# Side-chain changes in a nanobody modelled against a DUF2384 domain-containing protein

Target, a DUF2384 domain-containing protein from a Gammaproteobacteria bacterium: MVFEITDDTSDPRRLTQSVLQVIDLLDMYQAELARVLCLQCGDIGELVSAQRCLVTDTRAWEQAQLFVRFYRLLYDRMSSDGVAMRHWLRVENAALGGVPHLMIVDENRLADVVSYLERTE

Starting nanobody (VHH): QVKLEESGGGLVQAGGSLRLSCAASERSLRDYFMAWFRQAPGAEREFVAVIGPRQGIAYYADSVKGRFTISRDNAKVTVYLQMNNLKREDTAVYFCAVQPPLLLFSLSEDYAYWGQGTQVTVSS

Computed backbone of the complex, before any changes:
């Protein structure tokens, strides 16, 4: 089954739900999601409790769009294998030049990881 | 063959509570998002709640937020829906559904396997 991202991520509620779903699937912590989205830990708590949604035209919105795209590219590359996806995320990748998880969470290099996945299939 | 078996529906007075259960036949569904949808007479099927497989992060439709709680038991591959403070507009057939770990999950088209449904009727 092929899933297209475009229209599904334009709604603030759907995008907010999607990034929370991605961290569940990839065994990432809410604090790590805050770093990916350039938000504070308290902000993530509000998203989880559905007190608010991501706001369009913000840095967090742009990062969330990119984060969902990252997951989709990885999903397709790993043929839906959640174990392989979680492993890939946490293992040194010489071609990419680092551990994807650390690059995404600690180094603000989500865009580089996405570009790598787009180029290499 | 994947089978989802709902139970726990019935007749209840407004303000009352019910707990729905849905057991999945395959252990591999532990890694799937599990959800509840409902369909009232003459309406389209609508999303109620979904829960993730690993961290238990849950999402709810606005109409049930604060009244319904979704939970799961991965050892039994079972999802539950605790429904409190039931209202007449909650009357519907409730369906359990599972999706592969693909994203963006409010639409019924995103779910691969469905249960037969269980009737919930809320009398005033």
């Amino acid at each position: 089954m092929v899933f297209e991202i475009t229209d599904d991520t334009s709604d603030p509620r759907r995008l907010t739900q999607s990034v929370l779903q991605v961290i569940d699937l990839l065994d990432m912590y809410q604090a790590e999601l805050a770093r990916v989205l350039c938000l504070q830990c308290g902000d993530i708590g509000e998203l989880v409790s559905a007190q608010r949604c991501l706001v369009t035209d913000t840095r967090a919105w742009e990062q969330a769009q990119l984060f969902v795209r990252f997951y989709r590219l990885l999903y397709d590359r790993m043929s839906s294998d959640g174990v392989a996806m979680r492993h890939w995320l946490r293992v040194e990748n010489a071609a990419l030049g680092g551990v994807p998880h650390l690059m995404i969470v600690d180094e603000n290099r989500l865009a580089d990881v996405v570009s790598y996945l787009e180029r290499t299939e | 063959q994947v089978k989802l078996e709902e139970s726990g529906g019935g007749l209840v007075q407004a303000g009352g509570s019910l707990r729905l259960s849905c057991a999945a036949s395959e252990r591999s569904l532990r890694d799937y998002f599990m959800a509840w949808f409902r369909q009232a007479p003459g309406a389209e099927r609508e999303f109620v709640a979904v829960i993730g497989p690993r961290q238990g992060i849950a999402y709810y439709a606005d109409s049930v937020k604060g009244r319904f709680t979704i939970s799961r038991d991965n050892a039994k591959v079972t999802v539950y829906l605790q429904m409190n403070n039931l209202k007449r507009e909650d009357t519907a057939v409730y369906f359990c559904a599972v999706q592969p770990p693909l994203l963006l999950f409010s639409l019924s088209e995103d779910y691969a396997y469905w249960g037969q449904g269980t009737q919930v009727t809320v009398s005033s």

The site was a largely helical surface running from target R13 to D27, bordered by target Y71, Y75 and R86. In the starting design, binder CDR2 lay against target L20 to M28, and F33 of CDR1 covered target Q21, D24 and L25. CDR3 reached from target Y71 and Y75 across to R14 and Q17.

All structures and all effects on binding came from computation, not experiment. Each variant was built on, and compared with, the best design up to that point, called the incumbent. Residues are numbered sequentially along each chain, not by an antibody scheme.

## S106N

S106N, in CDR3, left predicted binding about the same, and serine was kept. The serine had formed a hydrogen bond with target Q17, which the asparagine only grazed. That bond therefore appeared dispensable, at least when another small polar residue took the position.

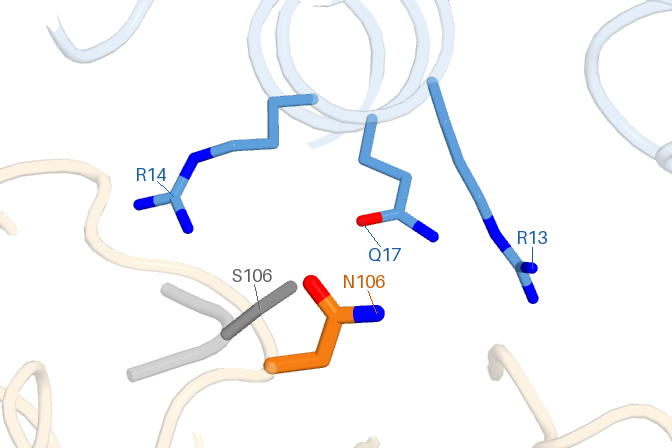
Binder S106N near target R13, R14 and Q17, with the old side chain gray, the new one orange and target residues blue. Only one of the repeated predictions is pictured each time, with dashes for its possible hydrogen bonds; the text goes by what most predictions agree on, which may be fewer bonds.

## Q99K

Q99K was predicted to improve binding, and this variant became the incumbent. The CDR3 glutamine had made no stable contact with the target, whereas the lysine formed a hydrogen bond with target Q21. Its longer side chain probably brought a donor within reach of that amide. The loop also adjusted: binder L102 gained contact with target F3, and binder F105 left target Q21 and met R14, so the new bond may not account for the whole effect.

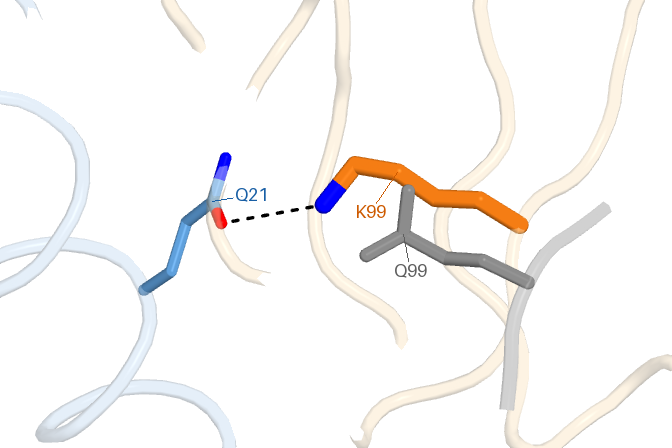
Binder Q99K beside target Q21.

## F105S

Predicted binding was weaker with F105S, which was discarded. The CDR3 phenylalanine had rested against target D7, D8 and R14, while serine made only marginal contact with R14 and Q17. An aromatic ring can lie along an arginine side chain and cover a broad surface, and serine was probably too small to do either.

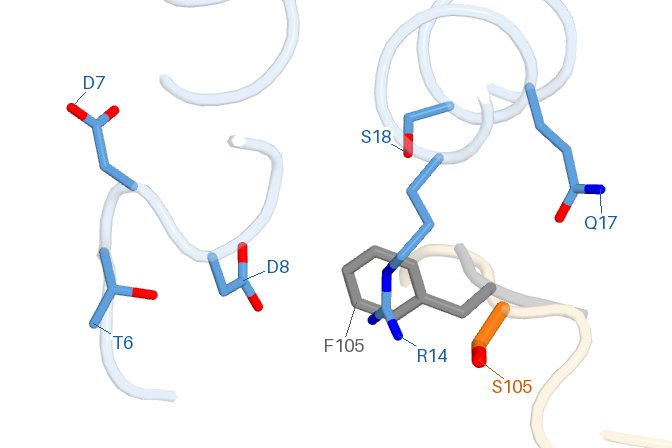
Binder F105S with target D7, D8, R14 and Q17.

## L102I

L102I made no appreciable difference to predicted binding, so leucine stayed. This CDR3 residue had touched target F3 and Y75, and isoleucine retained only Y75. The neighbouring binder L103 gained contacts with target Q21, V22 and Y71, which may have offset the loss.

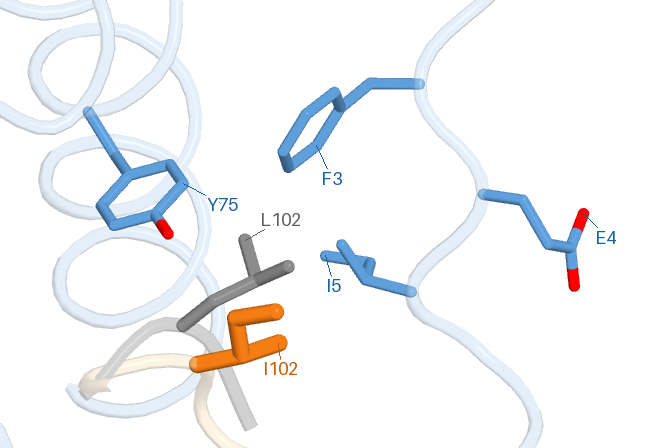
Binder L102I near target F3, I5 and Y75.

## Q55S

Q55S was predicted to impair binding severely and was dropped. In CDR2, the glutamine had formed hydrogen bonds to the backbone of target I23 and M28 and lain against D24 and D27, while its own backbone bonded to D24. With serine, the nanobody could not be placed reliably on the target. Serine is polar but short, which suggests that the reach of the glutamine amide helped anchor this loop.

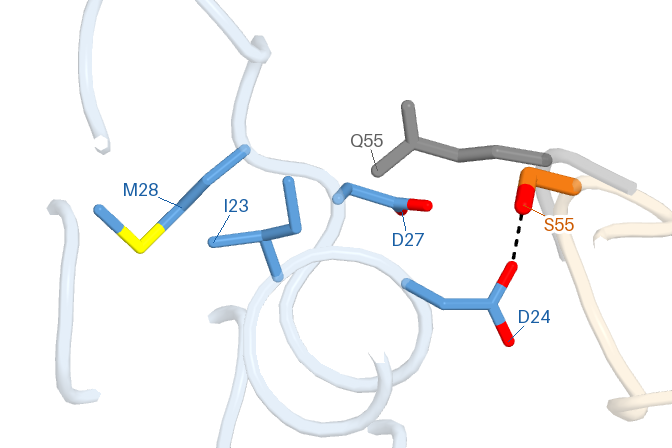
Binder Q55S among target I23, D24, D27 and M28.

## R54K

Predicted binding weakened with R54K, and arginine was retained. The CDR2 arginine had formed a salt bridge with target D27 and touched D24, L25 and R86. Lysine kept the backbone hydrogen bond to D24 and remained close to the like-charged R86, but lost both D27 and L25. Binder Y59 and L102 also lost contact with target A50 and F3, respectively. Positive charge alone was apparently insufficient without the longer reach and broad, flat end of arginine.

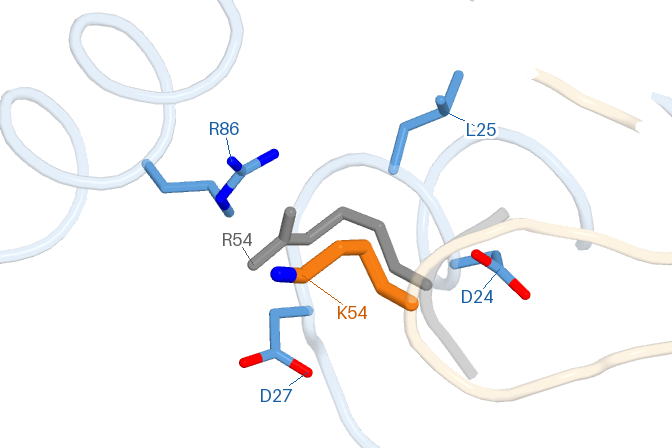
Binder R54K with target D24, L25, D27 and R86.

## P101R

With P101R, predicted binding was much weaker, and the change was rejected. The CDR3 proline had sat against target L25, with a backbone hydrogen bond to Y71. Arginine kept neither and merely brushed Y75. Binder I57 and S106 lost their hydrogen bonds to target D24 and Q17, although binder Y59 and L102 found new contacts. A long, charged residue probably suited this nonpolar patch poorly, and removing proline may also have loosened the loop.

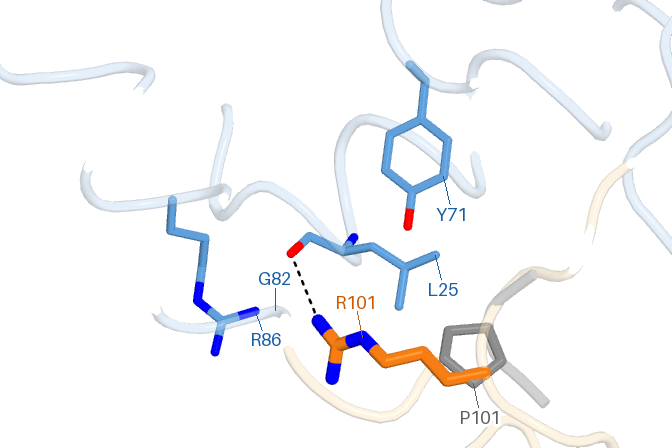
Binder P101R near target L25, Y71 and R86.

## L102V

L102V had a roughly neutral effect on predicted binding and was not adopted. Like isoleucine, valine kept target Y75 and lost F3. Elsewhere, binder Y59 gained target L20, and binder F105 lost target R14. A smaller hydrophobic residue thus seemed adequate here.

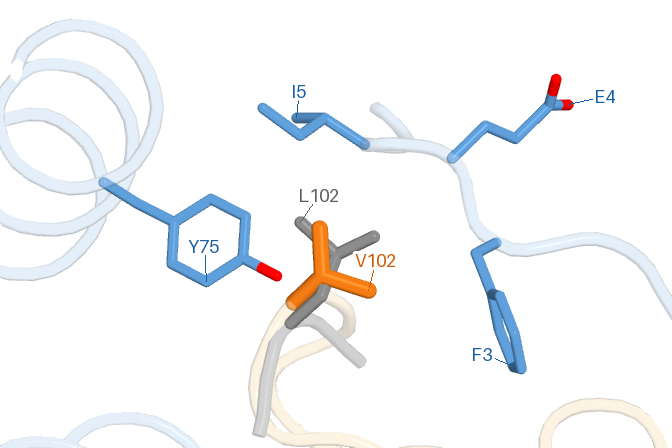
Binder L102V near target F3, I5 and Y75.

## L104M

L104M was predicted to impair binding, leaving the incumbent in place. The CDR3 leucine had nestled against target S18, V22 and Y71, whereas methionine lay against R14 instead. Binder S106 lost its bond to target Q17, binder L107 lost target R14, and binder Y59 shifted from target A50 towards L20 and the backbone of Q17 and Q21. Both side chains are hydrophobic, so the compact, branched shape of leucine was probably the better fit.

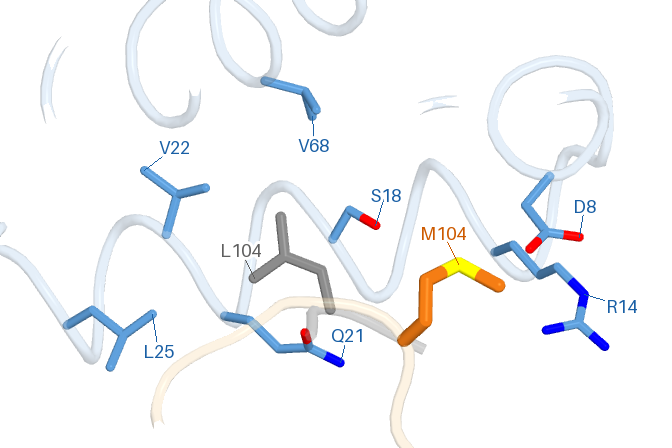
Binder L104M with target R14, S18 and V22.

## L102F

Predicted binding was essentially unchanged by L102F, and the variant was set aside. Phenylalanine touched target F3 and Y75, just as leucine had. Binder F105 gained contact with target Q17 as binder S106 lost its hydrogen bond there. Placing a ring beside these aromatic target residues brought no evident advantage.

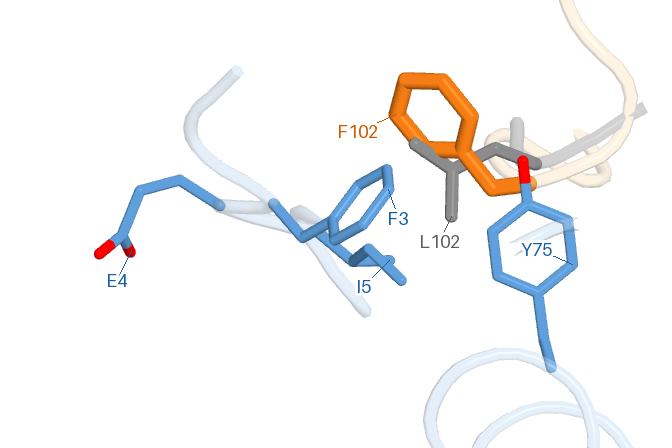
Binder L102F near target F3, I5 and Y75.

## F33R

F33R weakened predicted binding greatly and was not carried forward. The CDR1 phenylalanine had covered target Q21 and L25 in the middle of the site, and the arginine variant yielded no trustworthy arrangement of the complex. The likely cause was the exchange of a nonpolar ring against L25 for a charge that is costly to bury.

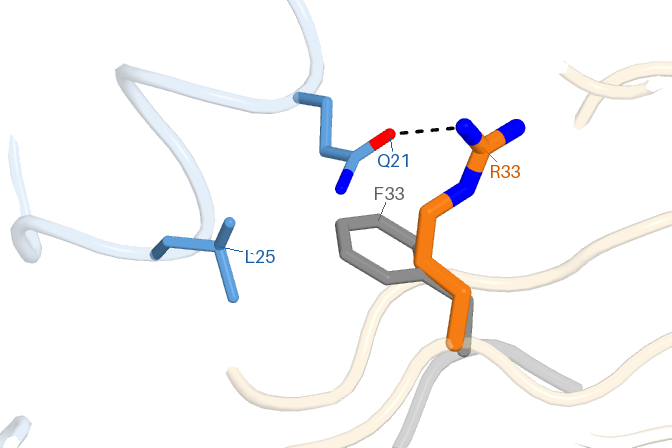
Binder F33R beside target Q21 and L25.

## L107Y

L107Y was predicted neither to improve nor to impair binding appreciably, so leucine remained. Tyrosine preserved this CDR3 position's contact with target R14 and added hydrogen bonds to D11 and R14, while binder L102 lost target F3. Hydrogen bonds at the edge of an interface compete with water, which may explain why these brought no net gain.

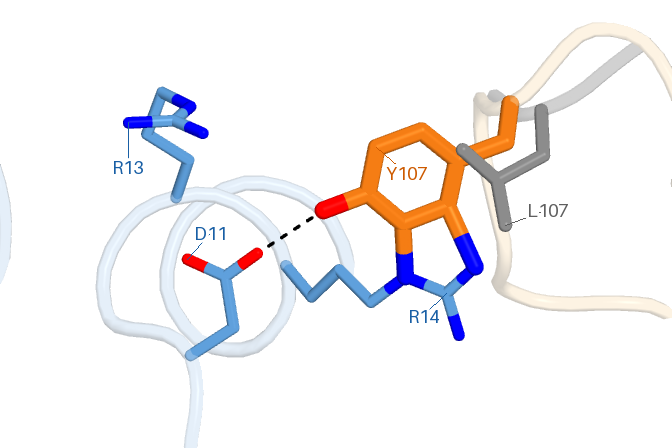
Binder L107Y with target D11, R13 and R14.

## S106R

Predicted binding was far weaker with S106R, which was abandoned. Serine had bonded to target Q17, and with arginine no dependable binding position emerged. Loss of that bond alone was an unlikely cause, because asparagine had given it up without penalty. More plausibly, arginine was too bulky or was repelled by the nearby target R13 and R14.

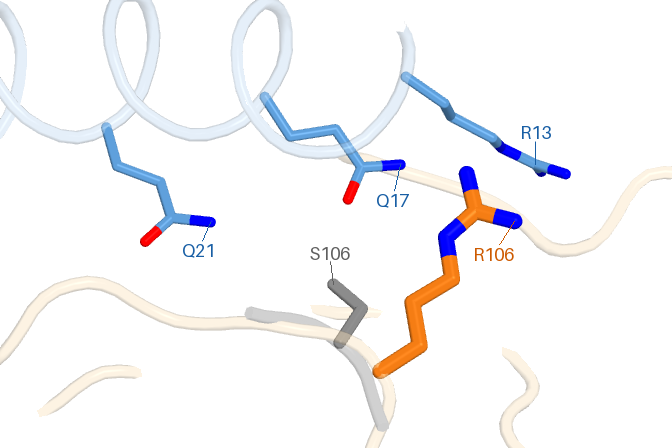
Binder S106R near target R13, Q17 and Q21.

## Y59P

Y59P was predicted to impair binding, and tyrosine was kept. The CDR2 tyrosine had touched target Q17 and A50, while proline only skimmed L20 and V48. Binder I57 and S106 lost their hydrogen bonds to target D24 and Q17, and binder L102 lost target F3. Proline removes both the ring and a backbone hydrogen-bond donor, so lost surface and a distorted strand could each have contributed.

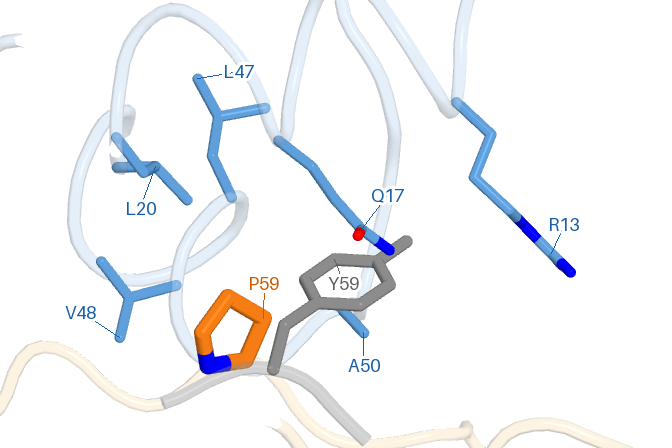
Binder Y59P with target Q17, L20, V48 and A50.

## I57N

I57N gave weaker predicted binding and was discarded. The CDR2 isoleucine had lain against target I23 and D24. Asparagine preserved the backbone hydrogen bond to D24 but lost that packing. Binder Y59 also traded target A50 for L20, and binder L102 lost target F3. The backbone bond was apparently not enough without a nonpolar partner for I23.

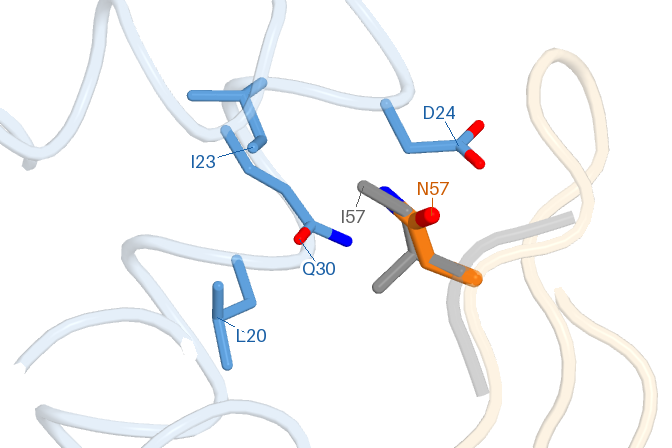
Binder I57N near target L20, I23 and D24.

## L102M

With L102M, predicted binding stayed about level, and the incumbent stood. Methionine kept target Y75 but not F3, while binder F105 and S106 lost their contacts with target R14 and Q17. Leucine, isoleucine, valine, phenylalanine and methionine had all reached Y75 and fared alike, suggesting little preference among hydrophobic shapes in this arrangement.

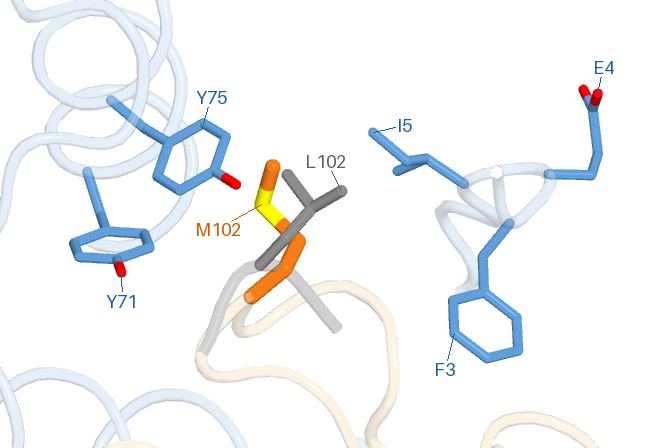
Binder L102M near target F3, Y71 and Y75.

## P100R

Predicted binding was stronger with P100R, and the variant replaced the incumbent. The CDR3 proline had no stable target contact, and arginine only brushed target Q21, but the nanobody as a whole shifted. Binder L29 met target M1, and binder Y32 bonded to the backbone of M1 and rested against F3. In exchange, binder Q55 lost its bond to the target I23 backbone, binder Y59 left target Q17, and binder P101 left target L25.

The arginine's own contacts did not explain the gain. Replacing proline may have freed CDR3 to adopt a shape that let CDR1 engage the target's N-terminus.

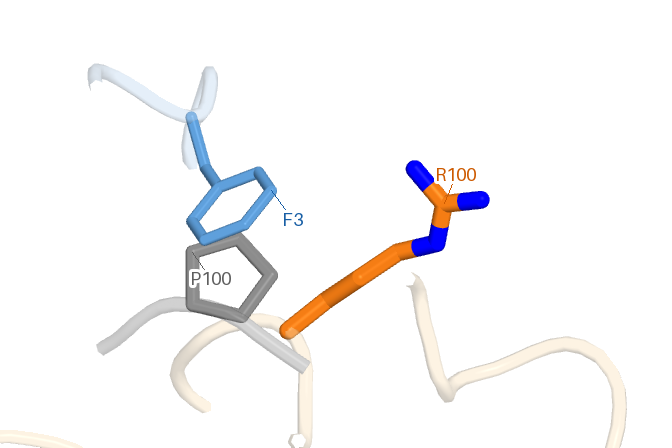
Binder P100R beside target F3.

## S106N on the Q99K + P100R background

In this background, S106N was predicted to improve binding, and it was adopted. Serine no longer had a stable target contact, and asparagine only grazed target R13. Binder K99 gained packing against target Q21 and binder R100 against target F3, while binder R54 lost target L25. The benefit was probably indirect, through the conformation of CDR3. The same change had been neutral in the starting design, so its effect depended on the surrounding sequence.

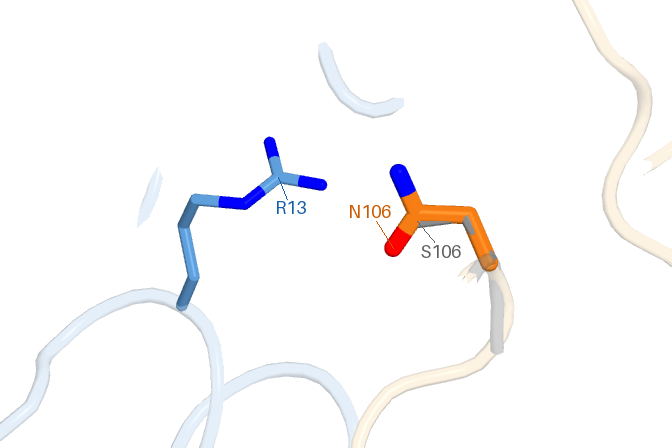
Binder S106N near target R13.

## The final design

The best design overall was Q99K + P100R + S106N, with much stronger predicted binding than the starting nanobody and a confidently modelled interface.

Final sequence: QVKLEESGGGLVQAGGSLRLSCAASERSLRDYFMAWFRQAPGAEREFVAVIGPRQGIAYYADSVKGRFTISRDNAKVTVYLQMNNLKREDTAVYFCAVKRPLLLFNLSEDYAYWGQGTQVTVSS

CDR2 still held the region around target D24, but CDR3 had rearranged. Binder L102 now occupied the target S18, V22 and Y71 patch previously held by binder L104, which had moved to target R13 and R14. The target's N-terminal M1, F3 and I5 were covered by residues from CDR1 and CDR3, and binder D31 formed a salt bridge with target R86.

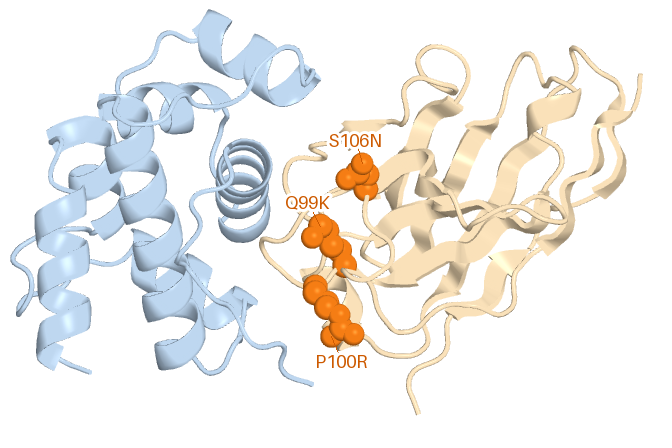
The whole final complex, with the target pale blue, the binder pale orange and side chains that differ from the start as orange spheres.

## What the predictions favor at this site

Around target I23 to M28, the predictions favored a CDR2 whose backbone bonded to target D24, with arginine at binder 54, a long polar glutamine at 55 and a nonpolar isoleucine at 57. In the middle of the site they favored phenylalanine at binder 33 over target Q21 and L25, and lysine at binder 99 reaching Q21, with tyrosine at binder 59 on the flank.

In CDR3, they favored proline at binder 101, leucine at 104 and a large ring at 105. Binder 102 accepted every hydrophobic residue tried, and 107 accepted leucine or tyrosine, although all these positions were examined before the nanobody shifted. Arginine at binder 100, followed by asparagine at 106, was favored in an arrangement that also covered target M1 and F3.

The changes to avoid were arginine at binder 33, 101 or 106, serine at 55 or 105, asparagine at 57 and proline at 59. Even the conservative R54K and L104M weakened predicted binding, suggesting that these positions needed the right shape as well as the right charge or hydrophobicity.